# Substitutions in a nanobody against a B30.2/SPRY domain-containing protein

Target, a B30.2/SPRY domain-containing protein from Anaeramoeba flamelloides: MNREKLMKLKNENKTVWNPSEEDGIICGKKIYSRGKHQIKIKIDQFPKENTVNQIDLGVIKTENRENLIENVNYEGTYFFSSYWDERGNESQKVKKENGKWKRKNYYNKIKIKKNDIFEIFLDMDQKKISFKLNEKNLEGWENLPEKVKFFAYLEGLEGKEKNQITII

Starting nanobody: DVQLVESGGGLVQAGGSLRLSCAASGFTFSSDNMLWGRQAPGKGREWVSGHRSDGSDTAYASSVKGRFTISRDNAKNTLYLQMNNLKPEDTALYYCAKIDRILGPRIKYWGQGTQVTVSS

Predicted structure:
Amino acid sequence: MNREKLMKLKNENKTVWNPSEEDGIICGKKIYSRGKHQIKIKIDQFPKENTVNQIDLGVIKTENRENLIENVNYEGTYFFSSYWDERGNESQKVKKENGKWKRKNYYNKIKIKKNDIFEIFLDMDQKKISFKLNEKNLEGWENLPEKVKFFAYLEGLEGKEKNQITII
Amino acid sequence: DVQLVESGGGLVQAGGSLRLSCAASGFTFSSDNMLWGRQAPGKGREWVSGHRSDGSDTAYASSVKGRFTISRDNAKNTLYLQMNNLKPEDTALYYCAKIDRILGPRIKYWGQGTQVTVSS
């Protein structure tokens, strides 16, 4: 299933939302290979009324894009995830390398909500990623692949309100 | 299709006990990590307890530690939450979830929930 086609775009392709009940995954077009970059994201809609909701924001190794979109294969991803695990964490930095998940939790006080500003900082000269949620700086990962693209996962929800983000 | 169906909620006096059940189907229950969450009206979702499939990591929110016990019965494909010494602030819709280890760190499947109401 091509999970990118589940997603809808507006505002000159800067705003994306998932109107479906299936998981949606979209990748940006730009390839980041050198220099310092910032990706600034407003969380337009993050419904919480009767279910746990999940959004992942980060980068994917460029050659792994198709496998991520078609098969939900997260190999080569480096991202922030808003979700719960079995230990009660509600957000994490996460990566998957060589078939292995690695994650570190941001205590249950750090979670995405509607109108939050989330930022990704890429230093592709040093191959590092870090994050910021509103005013709080968040640790990221080192040793990124040589070429990466932005990706977003937006959980498919039942009901009227859907996940929506805007690149600012 | 993954299904999770919670039961065992109800109205109970403060200090009382309830046992919640979560009947699971559509996946290999014995191999997946599970959790209980709850949501009070007008409030955000709260993690309550988690249970690793191998039994190596059982964890509780500080607000329920010592009062609640999570367990599972693999023969019945059922996750349990034993709730003792209930307090009015435990009033919430309680639901179970499985953590999808294959698709990454995602909670993709939740039950519809069972209501617990604790009167003072």

The site centres on target W84 and the loop that follows it, with acidic D85 and E86 and basic R87. Binder N33, R52, I99 and R101 gather around target E86, while the binder's framework residues W47 and W110 rest against target W84. CDR3 also reaches the target aromatics Y74, Y83 and W101. Numbering is sequential along each chain and follows no antibody scheme.

All structures here, and all verdicts on whether binding rises, falls or holds, come from computation rather than measurement. Each variant is compared with its parent, the best design so far, and only an improvement is carried forward.

## I107L

Binder I107, in CDR3, grazes target W84. What happens when its isomer leucine takes over?

Prediction: Predicted affinity decreases, and the variant has no reliable pose. Since size is unchanged, the branching of isoleucine may help shape the loop.

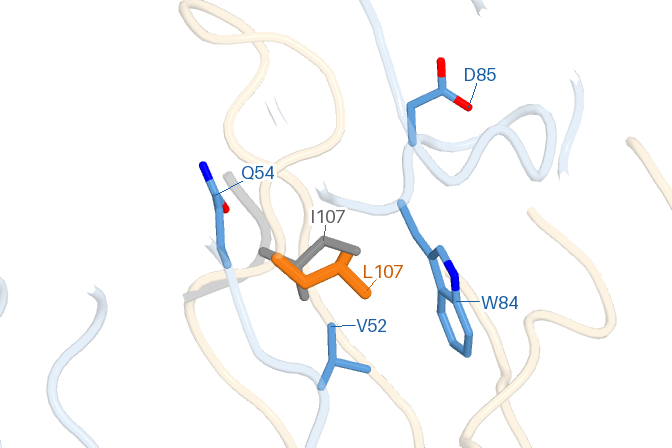
I107L laid onto the parent's pose near target V52, Q54, W84 and D85, with the old side chain gray, the new one orange and target residues blue. These views use one predicted model apiece and draw its polar contacts as dashes; the discussion ignores those that don't recur across predictions.

## L103D and R106N

In CDR3, L103 brushes target W101, and R106 lies against target Y74 and Y153. How do aspartate at 103 and asparagine at 106 fare together?

Prediction: The pair is predicted to be advantageous and gives the new parent. D103 still brushes target W101, N106 lightly meets target Q54, and binder P105 now rests on Q54 too. Removing the long arginine may let the loop settle, though this variant cannot separate the substitutions.

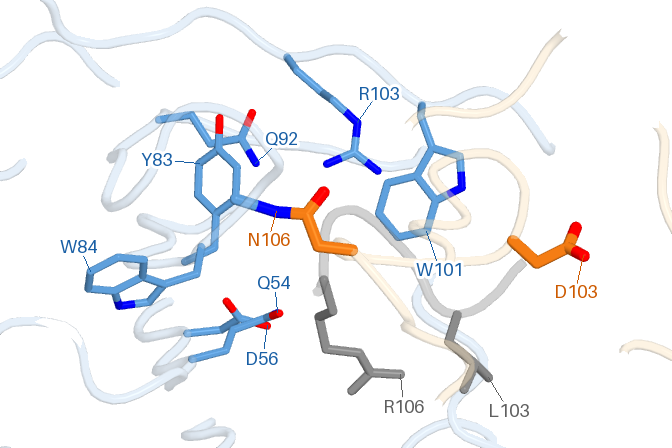
R106N and L103D among target residues including Q54, Y83, W84 and W101.

## N33H

Binder N33, in CDR1, sits against target E86 and hydrogen-bonds to it. Can histidine fill that role?

Prediction: The substitution is predicted to be damaging, with no dependable placement of the binder. Histidine can donate a hydrogen bond, but its ring probably fits this spot less well than the compact amide.

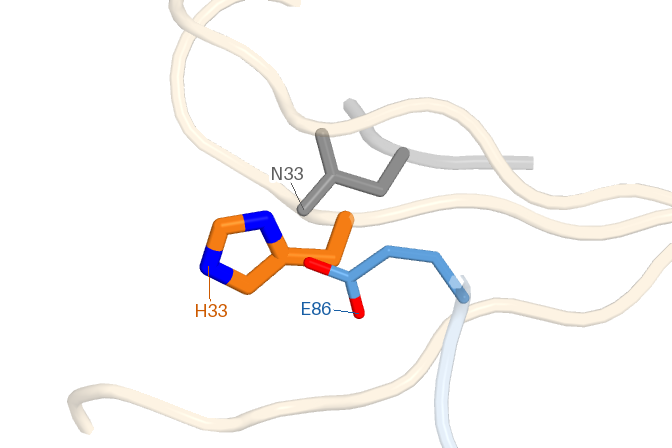
N33H beside target E86.

## L35F

Binder L35, also in CDR1, leans on target D85. What does the larger phenylalanine do?

Prediction: It is predicted to be tolerated, and the parent stays. F35 only skims target V52, D85 and E86, and binder P105 loses its packing against target Q54. The ring seems to find room without adding useful contact.

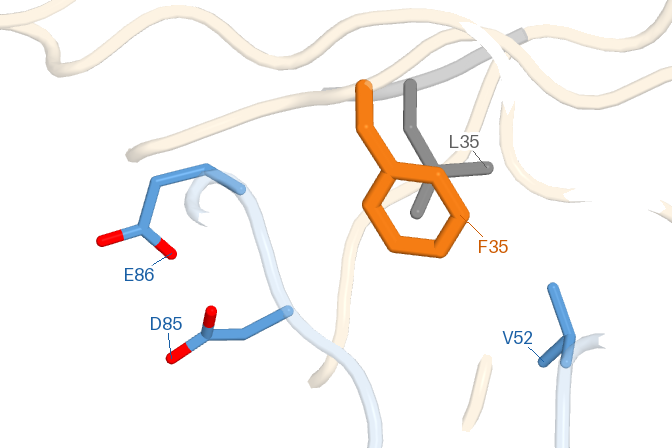
L35F with target V52, D85 and E86.

## H51I and P105L

In CDR2, H51 hardly reaches target E86. In CDR3, P105 contacts target Q54, Y74 and W101, with a backbone hydrogen bond to Q54. What if they become isoleucine and leucine, respectively?

Prediction: Together they decrease predicted affinity. I51 remains marginal, and L105 keeps only target Y74. Hydrogen bonds from binder Q39 to target E158 and from the binder I102 backbone to target W101 also disappear, suggesting a wider shift in the interface.

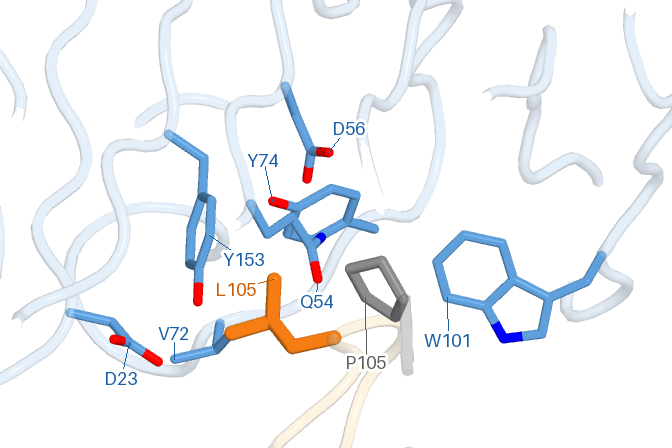
P105L among target residues including Q54, Y74 and W101.

## G50H

Binder G50, in CDR2, lies just within reach of target E86. What follows from giving it a histidine side chain?

Prediction: Predicted affinity decreases sharply, and no convincing pose emerges. There is probably too little room for a ring where the target loop meets the binder.

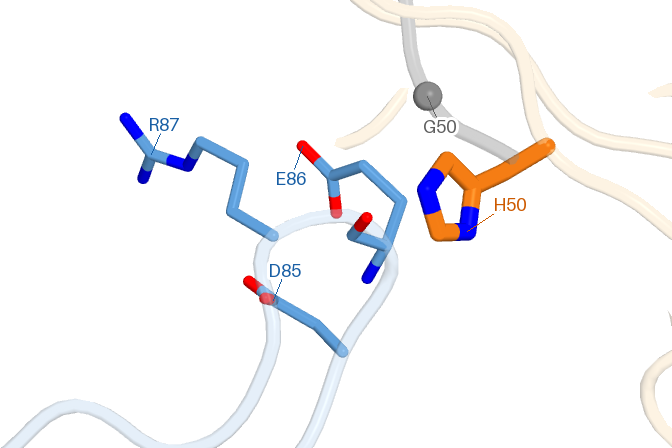
G50H with target D85, E86 and R87.

## H51I and D103F

Binder H51 and D103 make only glancing contact with target E86 and W101, respectively. How does a hydrophobic pair, isoleucine at 51 and phenylalanine at 103, compare?

Prediction: This combination is predicted to be damaging. Its pose is too uncertain for contacts to explain why.

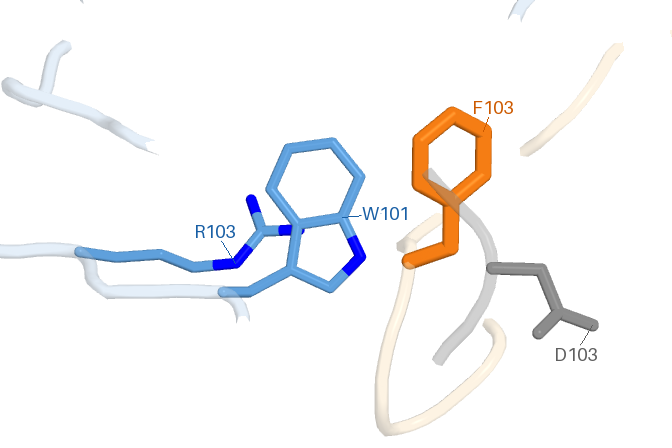
D103F laid onto the parent's pose, near target W101 and R103.

## H51N and I102Y

Binder H51 grazes target E86, while I102 in CDR3 hydrogen-bonds through its backbone to target W101. Do asparagine at 51 and tyrosine at 102 make a difference?

Prediction: Predicted affinity holds about level, so neither is kept. Both contacts persist, plausibly because one is marginal and the other needs no particular side chain.

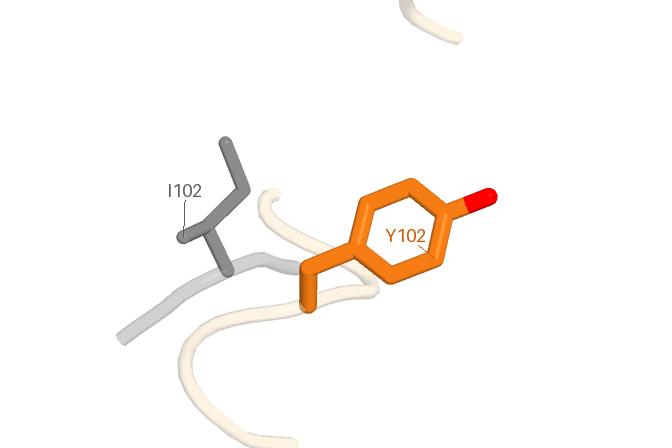
I102Y, with no target residue near enough to draw.

## L35P

Binder L35 rests against target D85. What is the effect of proline here?

Prediction: Predicted affinity decreases. P35 contacts target W84 instead, and binder P105 loses its packing on target Q54. Yet binder R45 gains contact with target V52, and binder W47 and G50 with target E86, the glycine through a backbone hydrogen bond. The contacts alone do not explain the decline; proline may strain the local backbone.

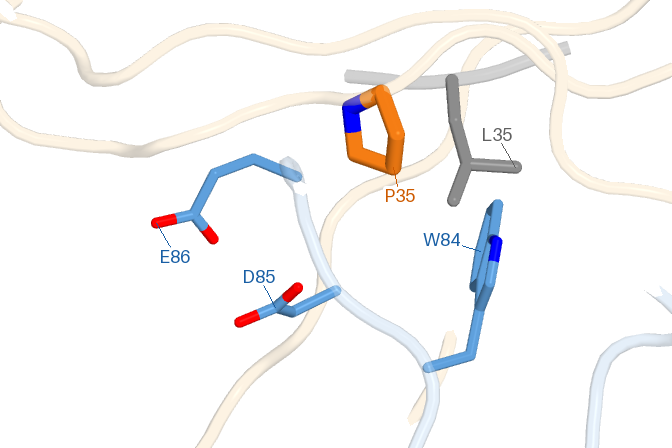
L35P with target W84, D85 and E86.

## P105L

Binder P105 nestles among target Q54, Y74 and W101. How does leucine fare as the only substitution?

Prediction: Alone it is predicted to be tolerated, leaving the parent in place. L105 moves to target V72 and Y153, and binder N106 gains a hydrogen bond to the target W84 backbone, while binder K43 approaches the similarly charged target K48. Gains and losses appear to cancel.

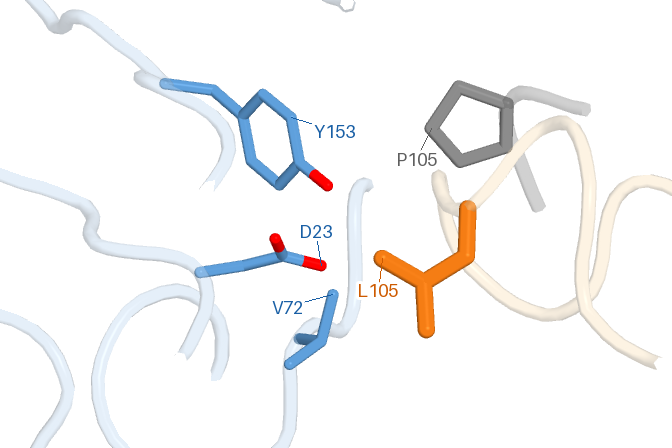
P105L with the parent laid onto the new pose, near target D23, V72 and Y153.

## H51I

Binder H51 has only a faint contact with target E86. What does isoleucine do by itself?

Prediction: Predicted affinity increases, and I51 enters the parent. Its contact is just as faint, so the interface offers no explanation. Adding P105L or D103F to this substitution gave the earlier predicted losses, even though P105L alone is neutral: effects need not add up.

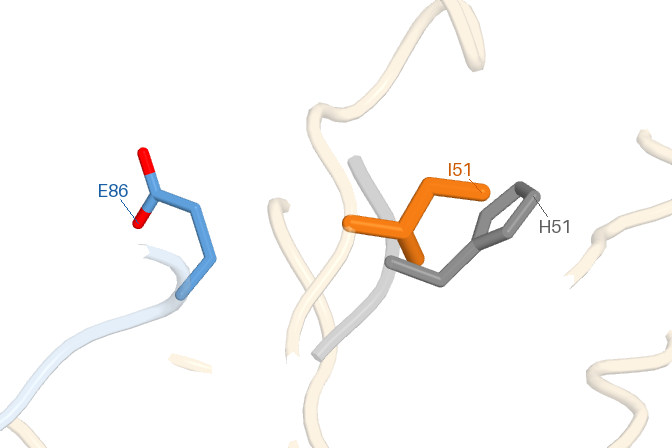
H51I beside target E86.

## G104L and P105L

In this parent, binder G104 skims target W101 and R103, and binder P105 skims target Q54. What if both become leucine?

Prediction: The pair is predicted to be severely damaging, and the binder cannot be placed with confidence. Adjacent glycine and proline may support a turn that two leucines cannot reproduce.

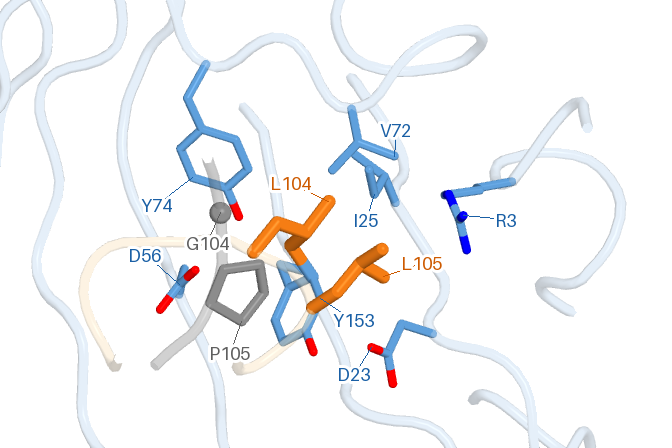
G104L and P105L among target residues including V72, Y74 and Y153.

## N106R

Binder N106 lightly touches target Q54 and Y83. What happens when the starting arginine returns?

Prediction: A large decrease in predicted affinity follows, with no trustworthy pose. Arginine may be too long here, or its charge unwelcome near target R103. This suggests that R106N contributed to the earlier paired gain.

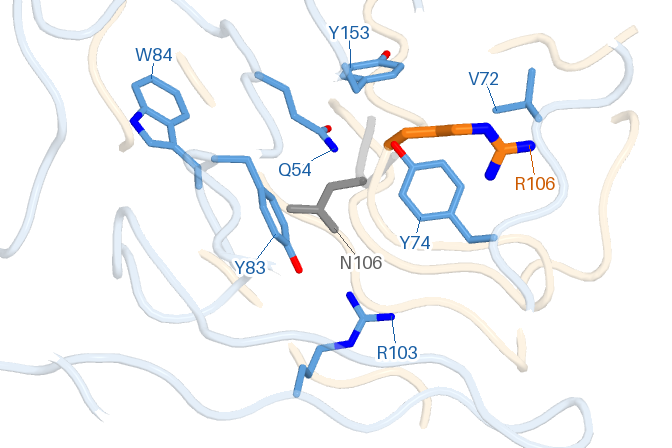
N106R among target residues including Q54, Y83, W84 and R103.

## D103Y and G104P

Binder D103 and G104 both brush target W101, and G104 also brushes target R103. How does the loop respond to tyrosine at 103 and proline at 104?

Prediction: Predicted affinity decreases steeply. Y103 adds no contact, and although P104 meets target Y74 and binder I107 meets target V52, binder W47 loses its hydrogen bond to the target D85 backbone. A reshaped CDR3 may be disturbing the centre of the interface.

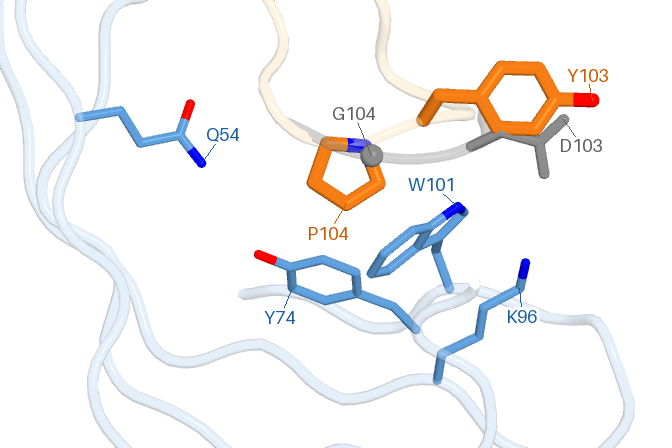
D103Y and G104P with target Q54, Y74, K96 and W101.

## I51P

Binder I51 scarcely contacts target E86. How does proline compare?

Prediction: It is predicted to be highly damaging and leaves the pose unresolved. Unlike histidine, asparagine and isoleucine, proline lacks a backbone NH, so it may disrupt the strand leading into the CDR2 loop.

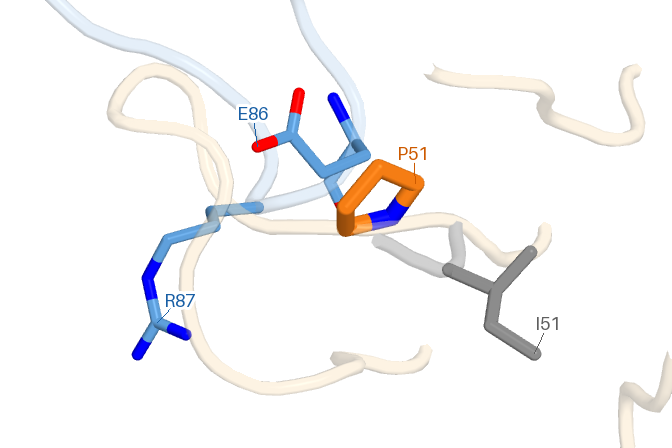
I51P laid onto the parent's pose, near target E86 and R87.

## D103N

Binder D103 sits at the edge of target W101. What comes of exchanging its acid for an amide?

Prediction: The exchange is predicted to be advantageous and is carried forward. N103 only grazes target V72 and W101, but binder P105 gains packing against target Y74 and F79 and a backbone hydrogen bond to target R103. Binder E46 loses contact with target N50. A neutral side chain of similar size may let the loop seat more closely.

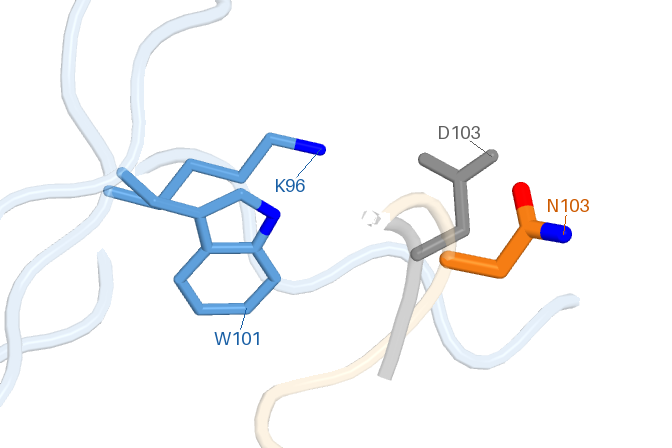
D103N with target K96 and W101.

## I51H and R101K

Binder I51 grazes target E86. In CDR3, R101 forms salt bridges with target D85 and E86 and a backbone hydrogen bond to target W101, but lies near the positive target R87 and R103. What do histidine at 51 and lysine at 101 bring?

Prediction: Predicted affinity increases, and both are kept. H51 remains marginal. K101 retains the salt bridge to target D85, packs against target D85 and R103, and hydrogen-bonds through its backbone to target W101 and R103. Binder R52 picks up a salt bridge to target E86, and binder N106 hydrogen-bonds to target Q54 and the W84 backbone. Lysine may ease the crowding of positive charges, although no variant tests it alone.

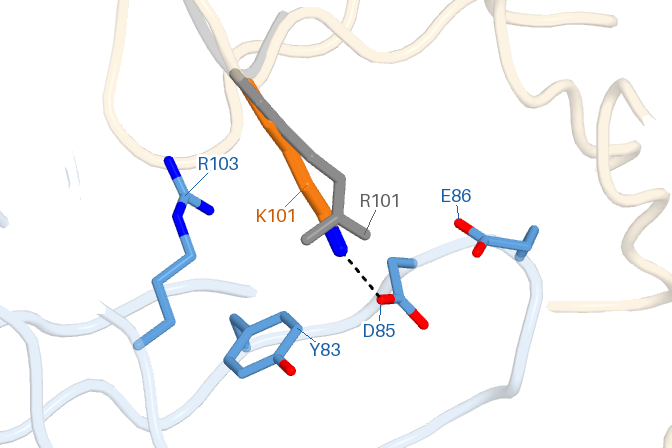
R101K with target Y83, D85, E86 and R103.

## The resulting design

The best design overall carries R101K, L103N and R106N, with histidine back at 51. Its predicted affinity is far above that of the start, and its interface is modelled with confidence.

Final nanobody: DVQLVESGGGLVQAGGSLRLSCAASGFTFSSDNMLWGRQAPGKGREWVSGHRSDGSDTAYASSVKGRFTISRDNAKNTLYLQMNNLKPEDTALYYCAKIDKINGPNIKYWGQGTQVTVSS

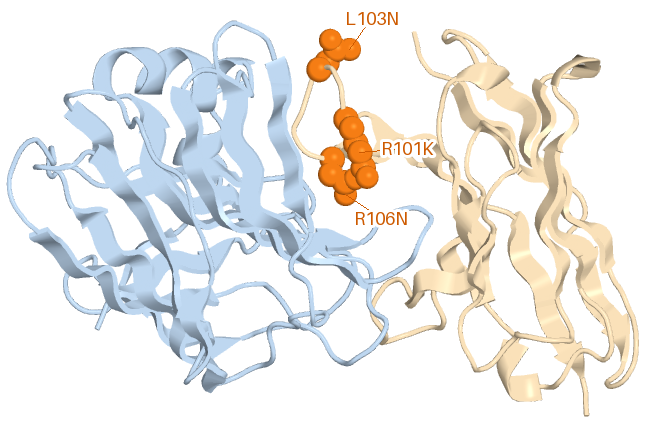
The whole final complex, with the target pale blue, the binder pale orange and side chains that differ from the start as orange spheres.

## What this target wants from a binder

The predictions favor polar and positive partners for the target's acidic loop: binder N33 and R52 at target E86, and binder K101 at target D85. Hydrophobic L35 and I99 on the binder pack alongside them. The binder's framework shares the load, with W47 against target W84, R87 and G88, and W110 on target V52. Binder R45 and K108 add salt bridges to target E158 and E155, respectively.

In CDR3, the predictions favor small, neutral amides at 103 and 106, flanking G104 and P105, in a loop whose backbone hydrogen-bonds to target W101 and R103. Binder position 35 also accepts phenylalanine, while leucine at 105 depends on its context.

The predictions argue against histidine at binder positions 33 and 50, proline at 35 and 51, arginine at 106 and leucine at 107. They also disfavor the tested pairs that replace G104 or put an aromatic ring at binder position 103.